Q: What surface of the target does this nanobody cover?

A: It covers a mostly helical patch of a DUF6673 family protein from Filifactor alocis, where aromatic and aliphatic side chains lie beside a short loop and several acidic residues. All structures and outcomes here are computed rather than measured, with each mutation judged by how a prediction rates the interface.

Q: The target sequence is: MAQFKRRNNVLDLDFDGVLFTVDPTKKEFLNAVNNFRKKAVEMQDLSDSEDFAKSFESALKGLVGCIDEMLGENAAKKIFGDSEINLFDCLDVIEYVMNSLQEFNAEKSKKYNIARVAR

The starting nanobody, numbered sequentially rather than by an antibody scheme, is: EVQLQASGGGFVQPGGSLRLSCAASGSTSSTKMIGWFRQAPGKEREFVSAILNRLITASYYADSVKGRFTISRDNSKNTVYLQMNSLRAEDTATYYCAPILNPRSALEYPYWGQGTQVTVSS

Predicted starting complex, target first:
Amino acid sequence: MAQFKRRNNVLDLDFDGVLFTVDPTKKEFLNAVNNFRKKAVEMQDLSDSEDFAKSFESALKGLVGCIDEMLGENAAKKIFGDSEINLFDCLDVIEYVMNSLQEFNAEKSKKYNIARVAR
Amino acid sequence: EVQLQASGGGFVQPGGSLRLSCAASGSTSSTKMIGWFRQAPGKEREFVSAILNRLITASYYADSVKGRFTISRDNSKNTVYLQMNSLRAEDTATYYCAPILNPRSALEYPYWGQGTQVTVSS
């Protein structure tokens, strides 16, 4: 009996040997991306009358949550291990996911577009 | 090899405006966040503003400058601007721009380089 096999509709993500496979067409992933975009809008004009570090701690917690929503529970912990997590590391992870998603979507049509813009 | 150069300082009257620039030579595509800081004589260096402009565009301001200063980034020129309006005497300081490599210790960044002097005097 032939085994059912999924199409190549996955993101294979590699964070220095920590691997994730994500189906970018699943509702949970799409909701996580949408939630990140909403948080990004909320962050655009943050102003904090306290100190600068507290503002970034709040943003850091939010971004850790976004990573875990996109990649699965405890994903940020798996990627960073025991290292101190900072805002830049979180943004690098999310940027890698979002760029991989963009490349995934573009590659389904990219050979068509590449032939047009040769030269 | 990223070098940040602050410029655009000068002498202005209270209520006046200045625009500071923070430009990088070489590649700055890996620089995620740039901050403005200032230090008046005899005072500790303080945070003024920061901009994150990669995947997220976010701007941060100290309360003392909120509503008067606007930070922006021209990605095509890899240049960060600080538009300072409604300047007050207490804004007089040497202004520095620096990459923010660790947000938890951005105020403890050890390499400030040259700053640009802003003097607000009646």
């Amino acid at each position: 009996m032939a085994q059912f096999k999924r199409r190549n509709n996955v993101l294979d993500l590699d964070f220095d040997g920590v691997l994730f496979t994500v189906d970018p067409t699943k509702k949970e992933f799409l909701n996580a991306v949408n939630n990140f975009r909403k948080k990004a809008v909320e962050m655009q004009d943050l102003s904090d009358s306290e100190d600068f570090a507290k503002s970034f701690e709040s943003a850091l917690k939010g971004l850790v949550g976004c990573i875990d929503e996109m990649l699965g529970e405890n994903a940020a912990k798996k990627i960073f291990g025991d290292s101190e997590i900072n805002l830049f590391d979180c943004l690098d992870v999310i940027e890698y996911v979002m760029n991989s998603l963009q490349e995934f979507n573009a590659e389904k049509s990219k050979k068509y577009n590449i032939a047009r813009v040769a030269r | 090899e990223v070098q940040l150069q602050a410029s655009g300082g000068g002498f202005v009257q209270p209520g006046g405006s200045l625009r500071l620039s923070c430009a990088a030579s070489g590649s700055t595509s890996s620089t995620k966040m740039i901050g403005w800081f200032r230090q008046a004589p005899g005072k500790e260096r303080e945070f003024v503003s920061a901009i994150l402009n990669r995947l997220i565009t976010a701007s941060y301001y100290a309360d003392s400058v909120k509503g008067r200063f606007t930070i922006s980034r021209d990605n095509s020129k890899n240049t960060v601007y600080l538009q300072m309006n409604s300047l007050r005497a207490e804004d007089t300081a040497t202004y520095y721009c620096a990459p923010i490599l660790n947000p938890r210790s951005a105020l403890e960044y050890p390499y400030w380089g040259q700053g640009t002097q802003v003097t607000v005097s009646s």

Each step mutates the parent sequence, meaning the best design so far. What comes of I100F with R104K, both in CDR3?

A: The pair scores below the parent sequence and is dropped. Binder I100 touches target F52, while binder R104 forms salt bridges with target E57 and E84 and a hydrogen bond to the backbone of I85. The variant cannot be placed reliably, so its contacts are unknown, and neither mutation can be blamed alone.

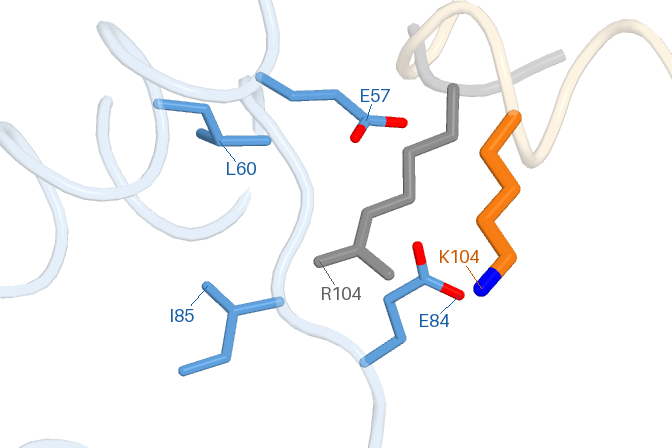
R104K near target E57, E84 and I85, with the old side chain gray, the new one orange and target residues blue. The close-ups each come from a single predicted structure, whose polar contacts are dashed; some don't hold up in repeat predictions, and the text doesn't count them.

Q: How does I56Y in CDR2 fare?

A: It scores below the parent sequence. The isoleucine sits among target F36, A40, M43 and L91. Tyrosine gives no dependable pose, but it may be too large or polar for that hydrophobic pocket.

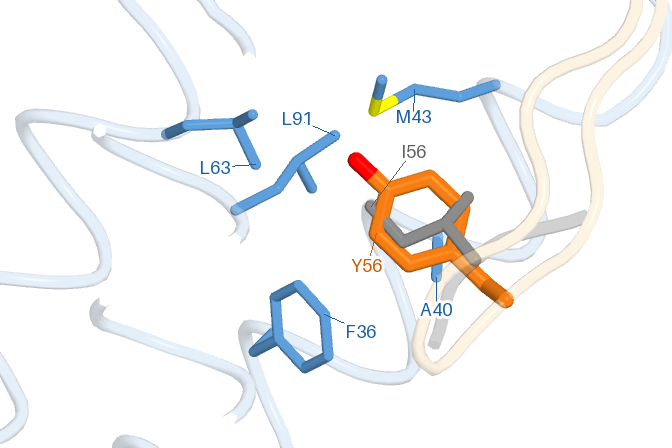
I56Y laid onto the earlier pose, among target F36, A40, M43 and L91.

Q: And A58L, further along CDR2?

A: This scores far above the parent sequence and replaces it. Alanine touches target M43 and Q44, and leucine keeps M43, plausibly burying more nonpolar surface. Elsewhere, binder R54 gains target L91 and D92, and binder L55 gains target L91. Binder K32 loses target F88 and its salt bridge to D92, and binder Y60 loses target F56, so the benefit may involve a wider resettling.

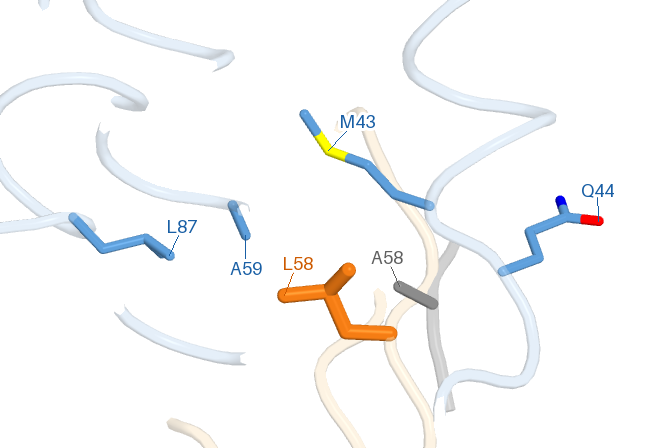
A58L beside target M43, Q44 and L87.

Q: What about R54F in CDR2 with I100S in CDR3?

A: Together they score far below the parent sequence. Binder R54 lies against target L91 and forms salt bridges with D92 and E95, which phenylalanine cannot make. Serine would offer target F52 less nonpolar surface than isoleucine does. Either loss could matter, and there is no trustworthy pose to consult.

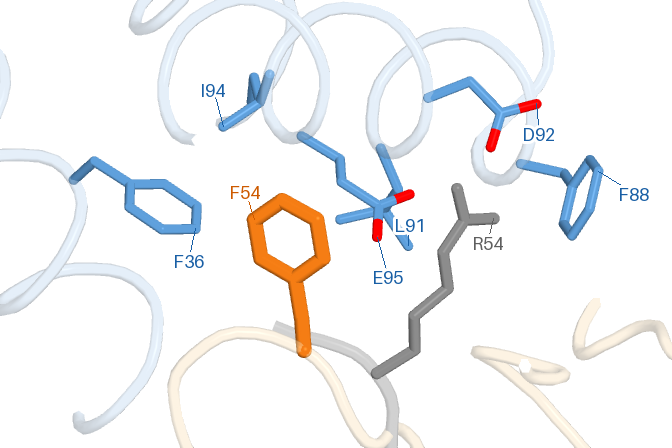
R54F near target L91, D92 and E95.

Q: What does L58I do in CDR2?

A: That step scores below the parent sequence. Leucine rests against target M43, whereas isoleucine only grazes M43 and L87. Binder I56 loses target M43 and L63, and binder R104 loses target A53, though binder Y60 gains target S47. Branching next to the backbone seems a poorer fit here.

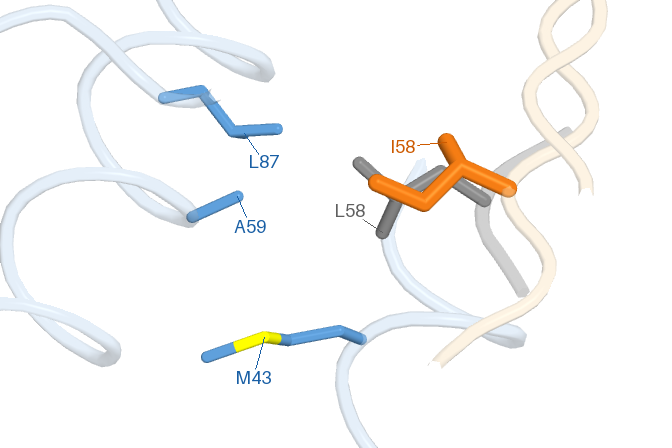
L58I beside target M43, A59 and L87.

Q: And L58E at the same position?

A: Glutamate scores far below the parent sequence, so leucine stays. The variant has no reliable placement, but putting a charge where leucine meets the nonpolar side chain of target M43 is probably costly.

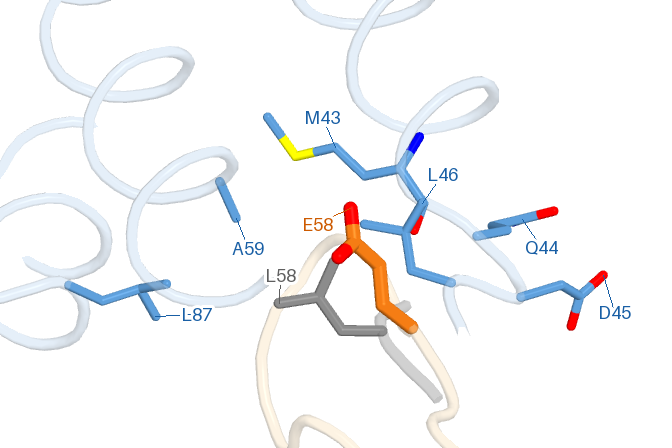
L58E laid onto the earlier pose, near target M43, D45, L46 and L87.

Q: How does L55I in CDR2 turn out?

A: It scores above the parent sequence and is carried forward with A58L. Leucine touches target L91, I94 and E95; isoleucine touches F36, E95 and M98 and adds a backbone hydrogen bond to E95. Binder S59 also gains a backbone bond with target Q44, although binder R54, I56 and T57 lose packing against target D92, M43 and Q44, respectively. The new shape may seat the loop better for hydrogen bonding.

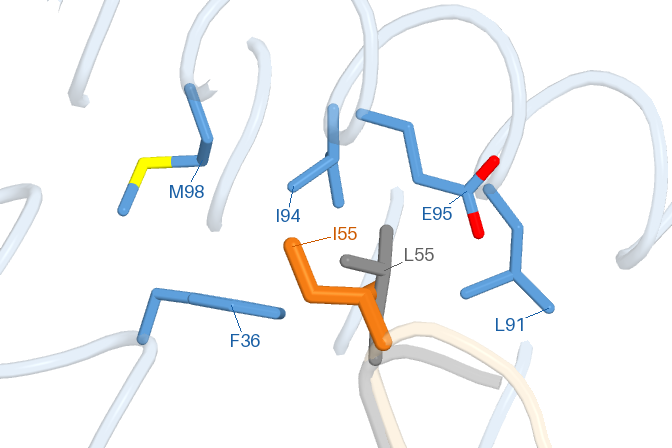
L55I among target F36, L91, I94, E95 and M98.

Q: What happens with I56V next door?

A: The result is a score below the parent sequence. Valine keeps target F36, A40 and L91 but no longer reaches L63. Binder M33 loses target F56, while binder R104 gains a salt bridge to target E84. Taken with the tyrosine result, this suggests a pocket sized for isoleucine.

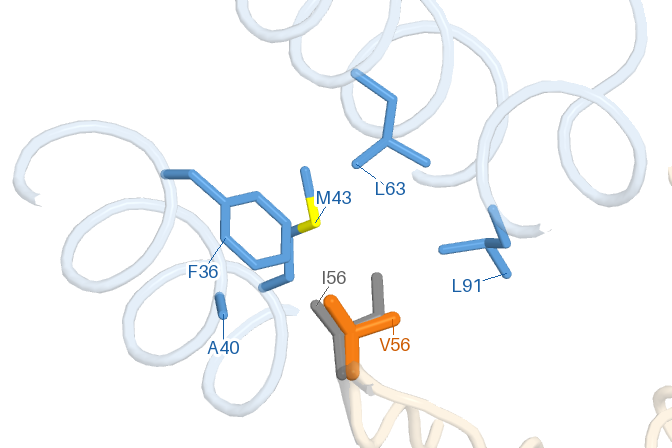
I56V among target F36, A40, L63 and L91.

Q: And L52I with T57V, both in CDR2?

A: They score below the parent sequence. Binder position 52 touches target F88 either way. Threonine 57 only brushes target Q44, and valine makes a backbone hydrogen bond to it. However, binder S59 loses its backbone bonds with target Q44 and L46, and binder Y60 loses target L46. That disrupted pairing may explain the drop, whichever mutation causes it.

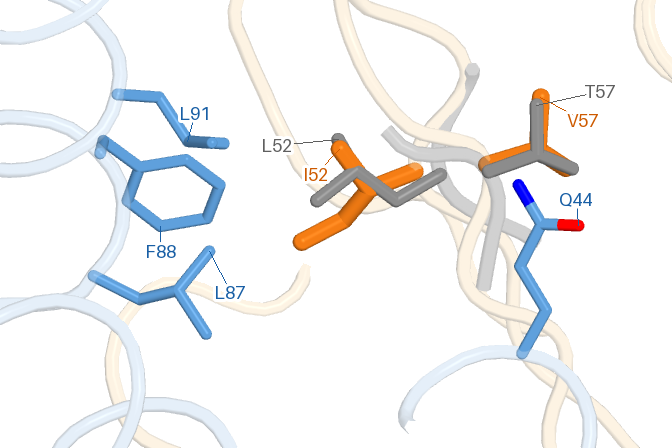
L52I and T57V near target Q44, L87, F88 and L91.

Q: What is the effect of R54P in CDR2?

A: Proline scores far below the parent sequence. It cannot reproduce arginine's salt bridges to target D92 and E95, and its ring may distort the loop. With the variant's position on the target uncertain, those explanations cannot be separated.

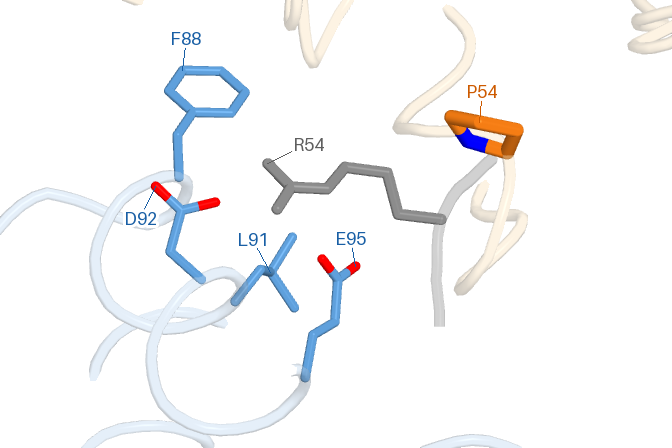
R54P laid onto the earlier pose, near target L91, D92 and E95.

Q: How about A50I, at the start of CDR2?

A: It scores far below the parent sequence. Both side chains touch target F52, but with isoleucine, binder M33 loses target F52 and F56, and binder L52 loses target F88. Binder R104 gains target F56 and a salt bridge to E84, evidently too little to compensate. The extra bulk may prop the surfaces apart.

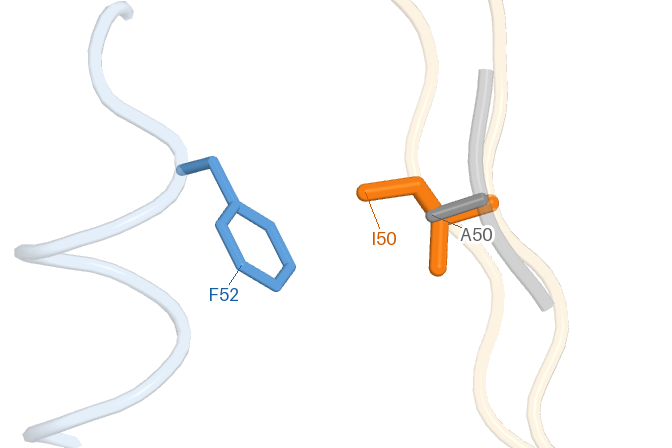
A50I beside target F52.

Q: What follows from S59Y in CDR2 with L101Y in CDR3?

A: The combination scores above the parent sequence, and both mutations are kept. Binder Y59 preserves the backbone bonds with target Q44 and L46, trading serine's additional hydrogen bond to Q44 for packing against Q44 and D45. Binder L101 only skims target F88, and Y101 skims target F56 and F88. The contacts change more at position 59, but neither tyrosine is tested alone.

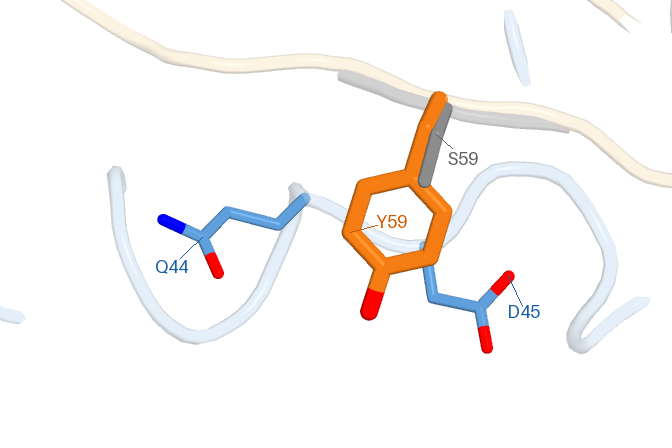
S59Y beside target Q44 and D45.

Q: And R54K in CDR2 with P103F in CDR3?

A: This step scores below the parent sequence. Lysine retains target L91 and the salt bridges to D92 and E95. Phenylalanine keeps proline's contacts with target F52, A53 and F56 and adds E57 and L87. Binder L52, I55 and L58 gain hydrophobic contacts, but I55 loses its backbone bond to target E95, and binder I56 and Y60 lose target L63 and L46, respectively. Those losses may outweigh the gains, though the responsible mutation is unclear.

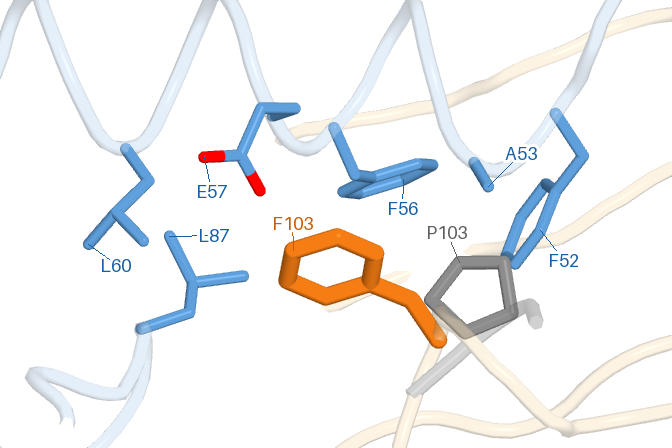
P103F among target F52, A53, F56, E57 and L87.

Q: What does P103V do by itself?

A: Valine scores below the parent sequence. It keeps target F52 and F56 but loses A53, and binder A50 loses target F52. Proline's compact, rigid ring may hold CDR3 in a shape that suits this helix.

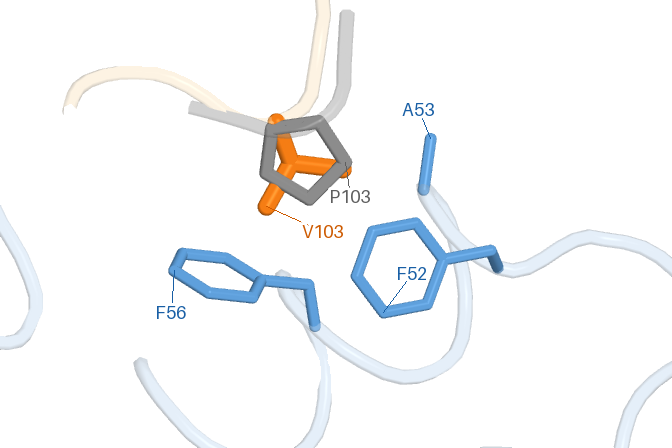
P103V beside target F52, A53 and F56.

Q: How do T57P and Y59R fare together in CDR2?

A: They score far below the parent sequence, which stays unchanged. Proline meets target Q44 more closely than threonine does. Arginine keeps the backbone bonds with target Q44 and L46 but loses tyrosine's packing against Q44 and D45. Binder I55, I56 and L58 also lose target F36, L63 and L87, respectively, suggesting that one or both mutations unseat the loop's hydrophobic face.

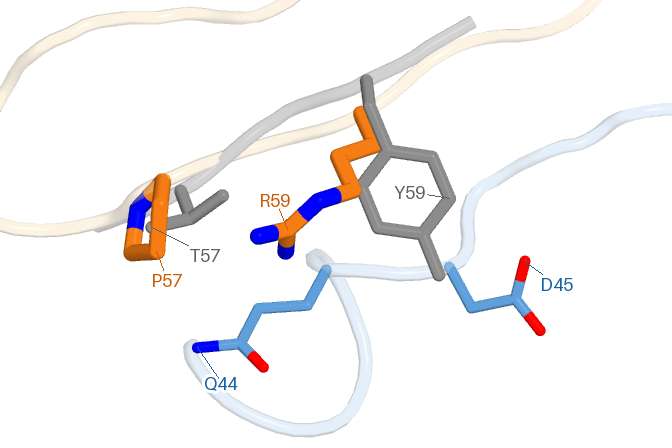
T57P and Y59R beside target Q44 and D45.

Q: Which design is best overall?

A: The one carrying L55I, A58L, S59Y and L101Y. It scores far above the start and its interface is predicted with confidence, although real binding is unknown. Its sequence is: EVQLQASGGGFVQPGGSLRLSCAASGSTSSTKMIGWFRQAPGKEREFVSAILNRIITLYYYADSVKGRFTISRDNSKNTVYLQMNSLRAEDTATYYCAPIYNPRSALEYPYWGQGTQVTVSS

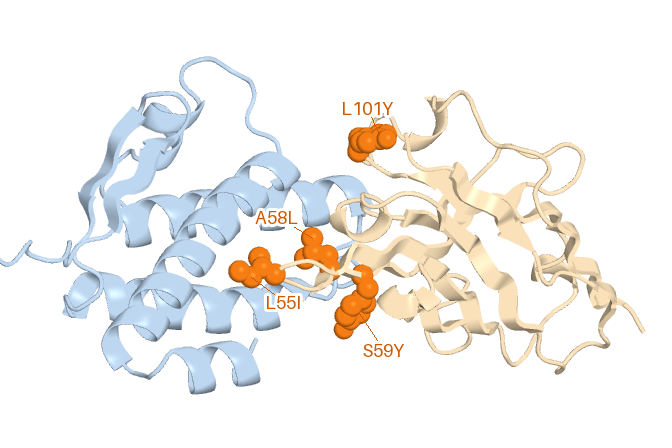
The final complex, with the target pale blue, the binder pale orange and side chains that differ from the start as orange spheres.

Q: So what does this target want from a binder?

A: The predictions favor closely fitted hydrophobic side chains in CDR2: binder I55 against target F36 and M98, binder I56 among target F36, A40, L63 and L91, and binder L58 against target M43, L46 and L87. Beside them, they favor arginine at binder 54, facing target D92 and E95, and backbone pairing between binder 59 and target Q44 and L46. Tyrosines at binder 59 and 101 are favored as a pair. Around target F52, the preferred binder keeps a small A50 and a rigid P103, alongside M33, F47, Y60 and I100.

In the binder, the predictions argue against bulk at 50, proline at 54, tyrosine or valine at 56, glutamate or isoleucine at 58, and valine at 103. Shape appears to matter as well as hydrophobicity, since the same leucine-to-isoleucine mutation scores above the parent sequence at 55 and below it at 58.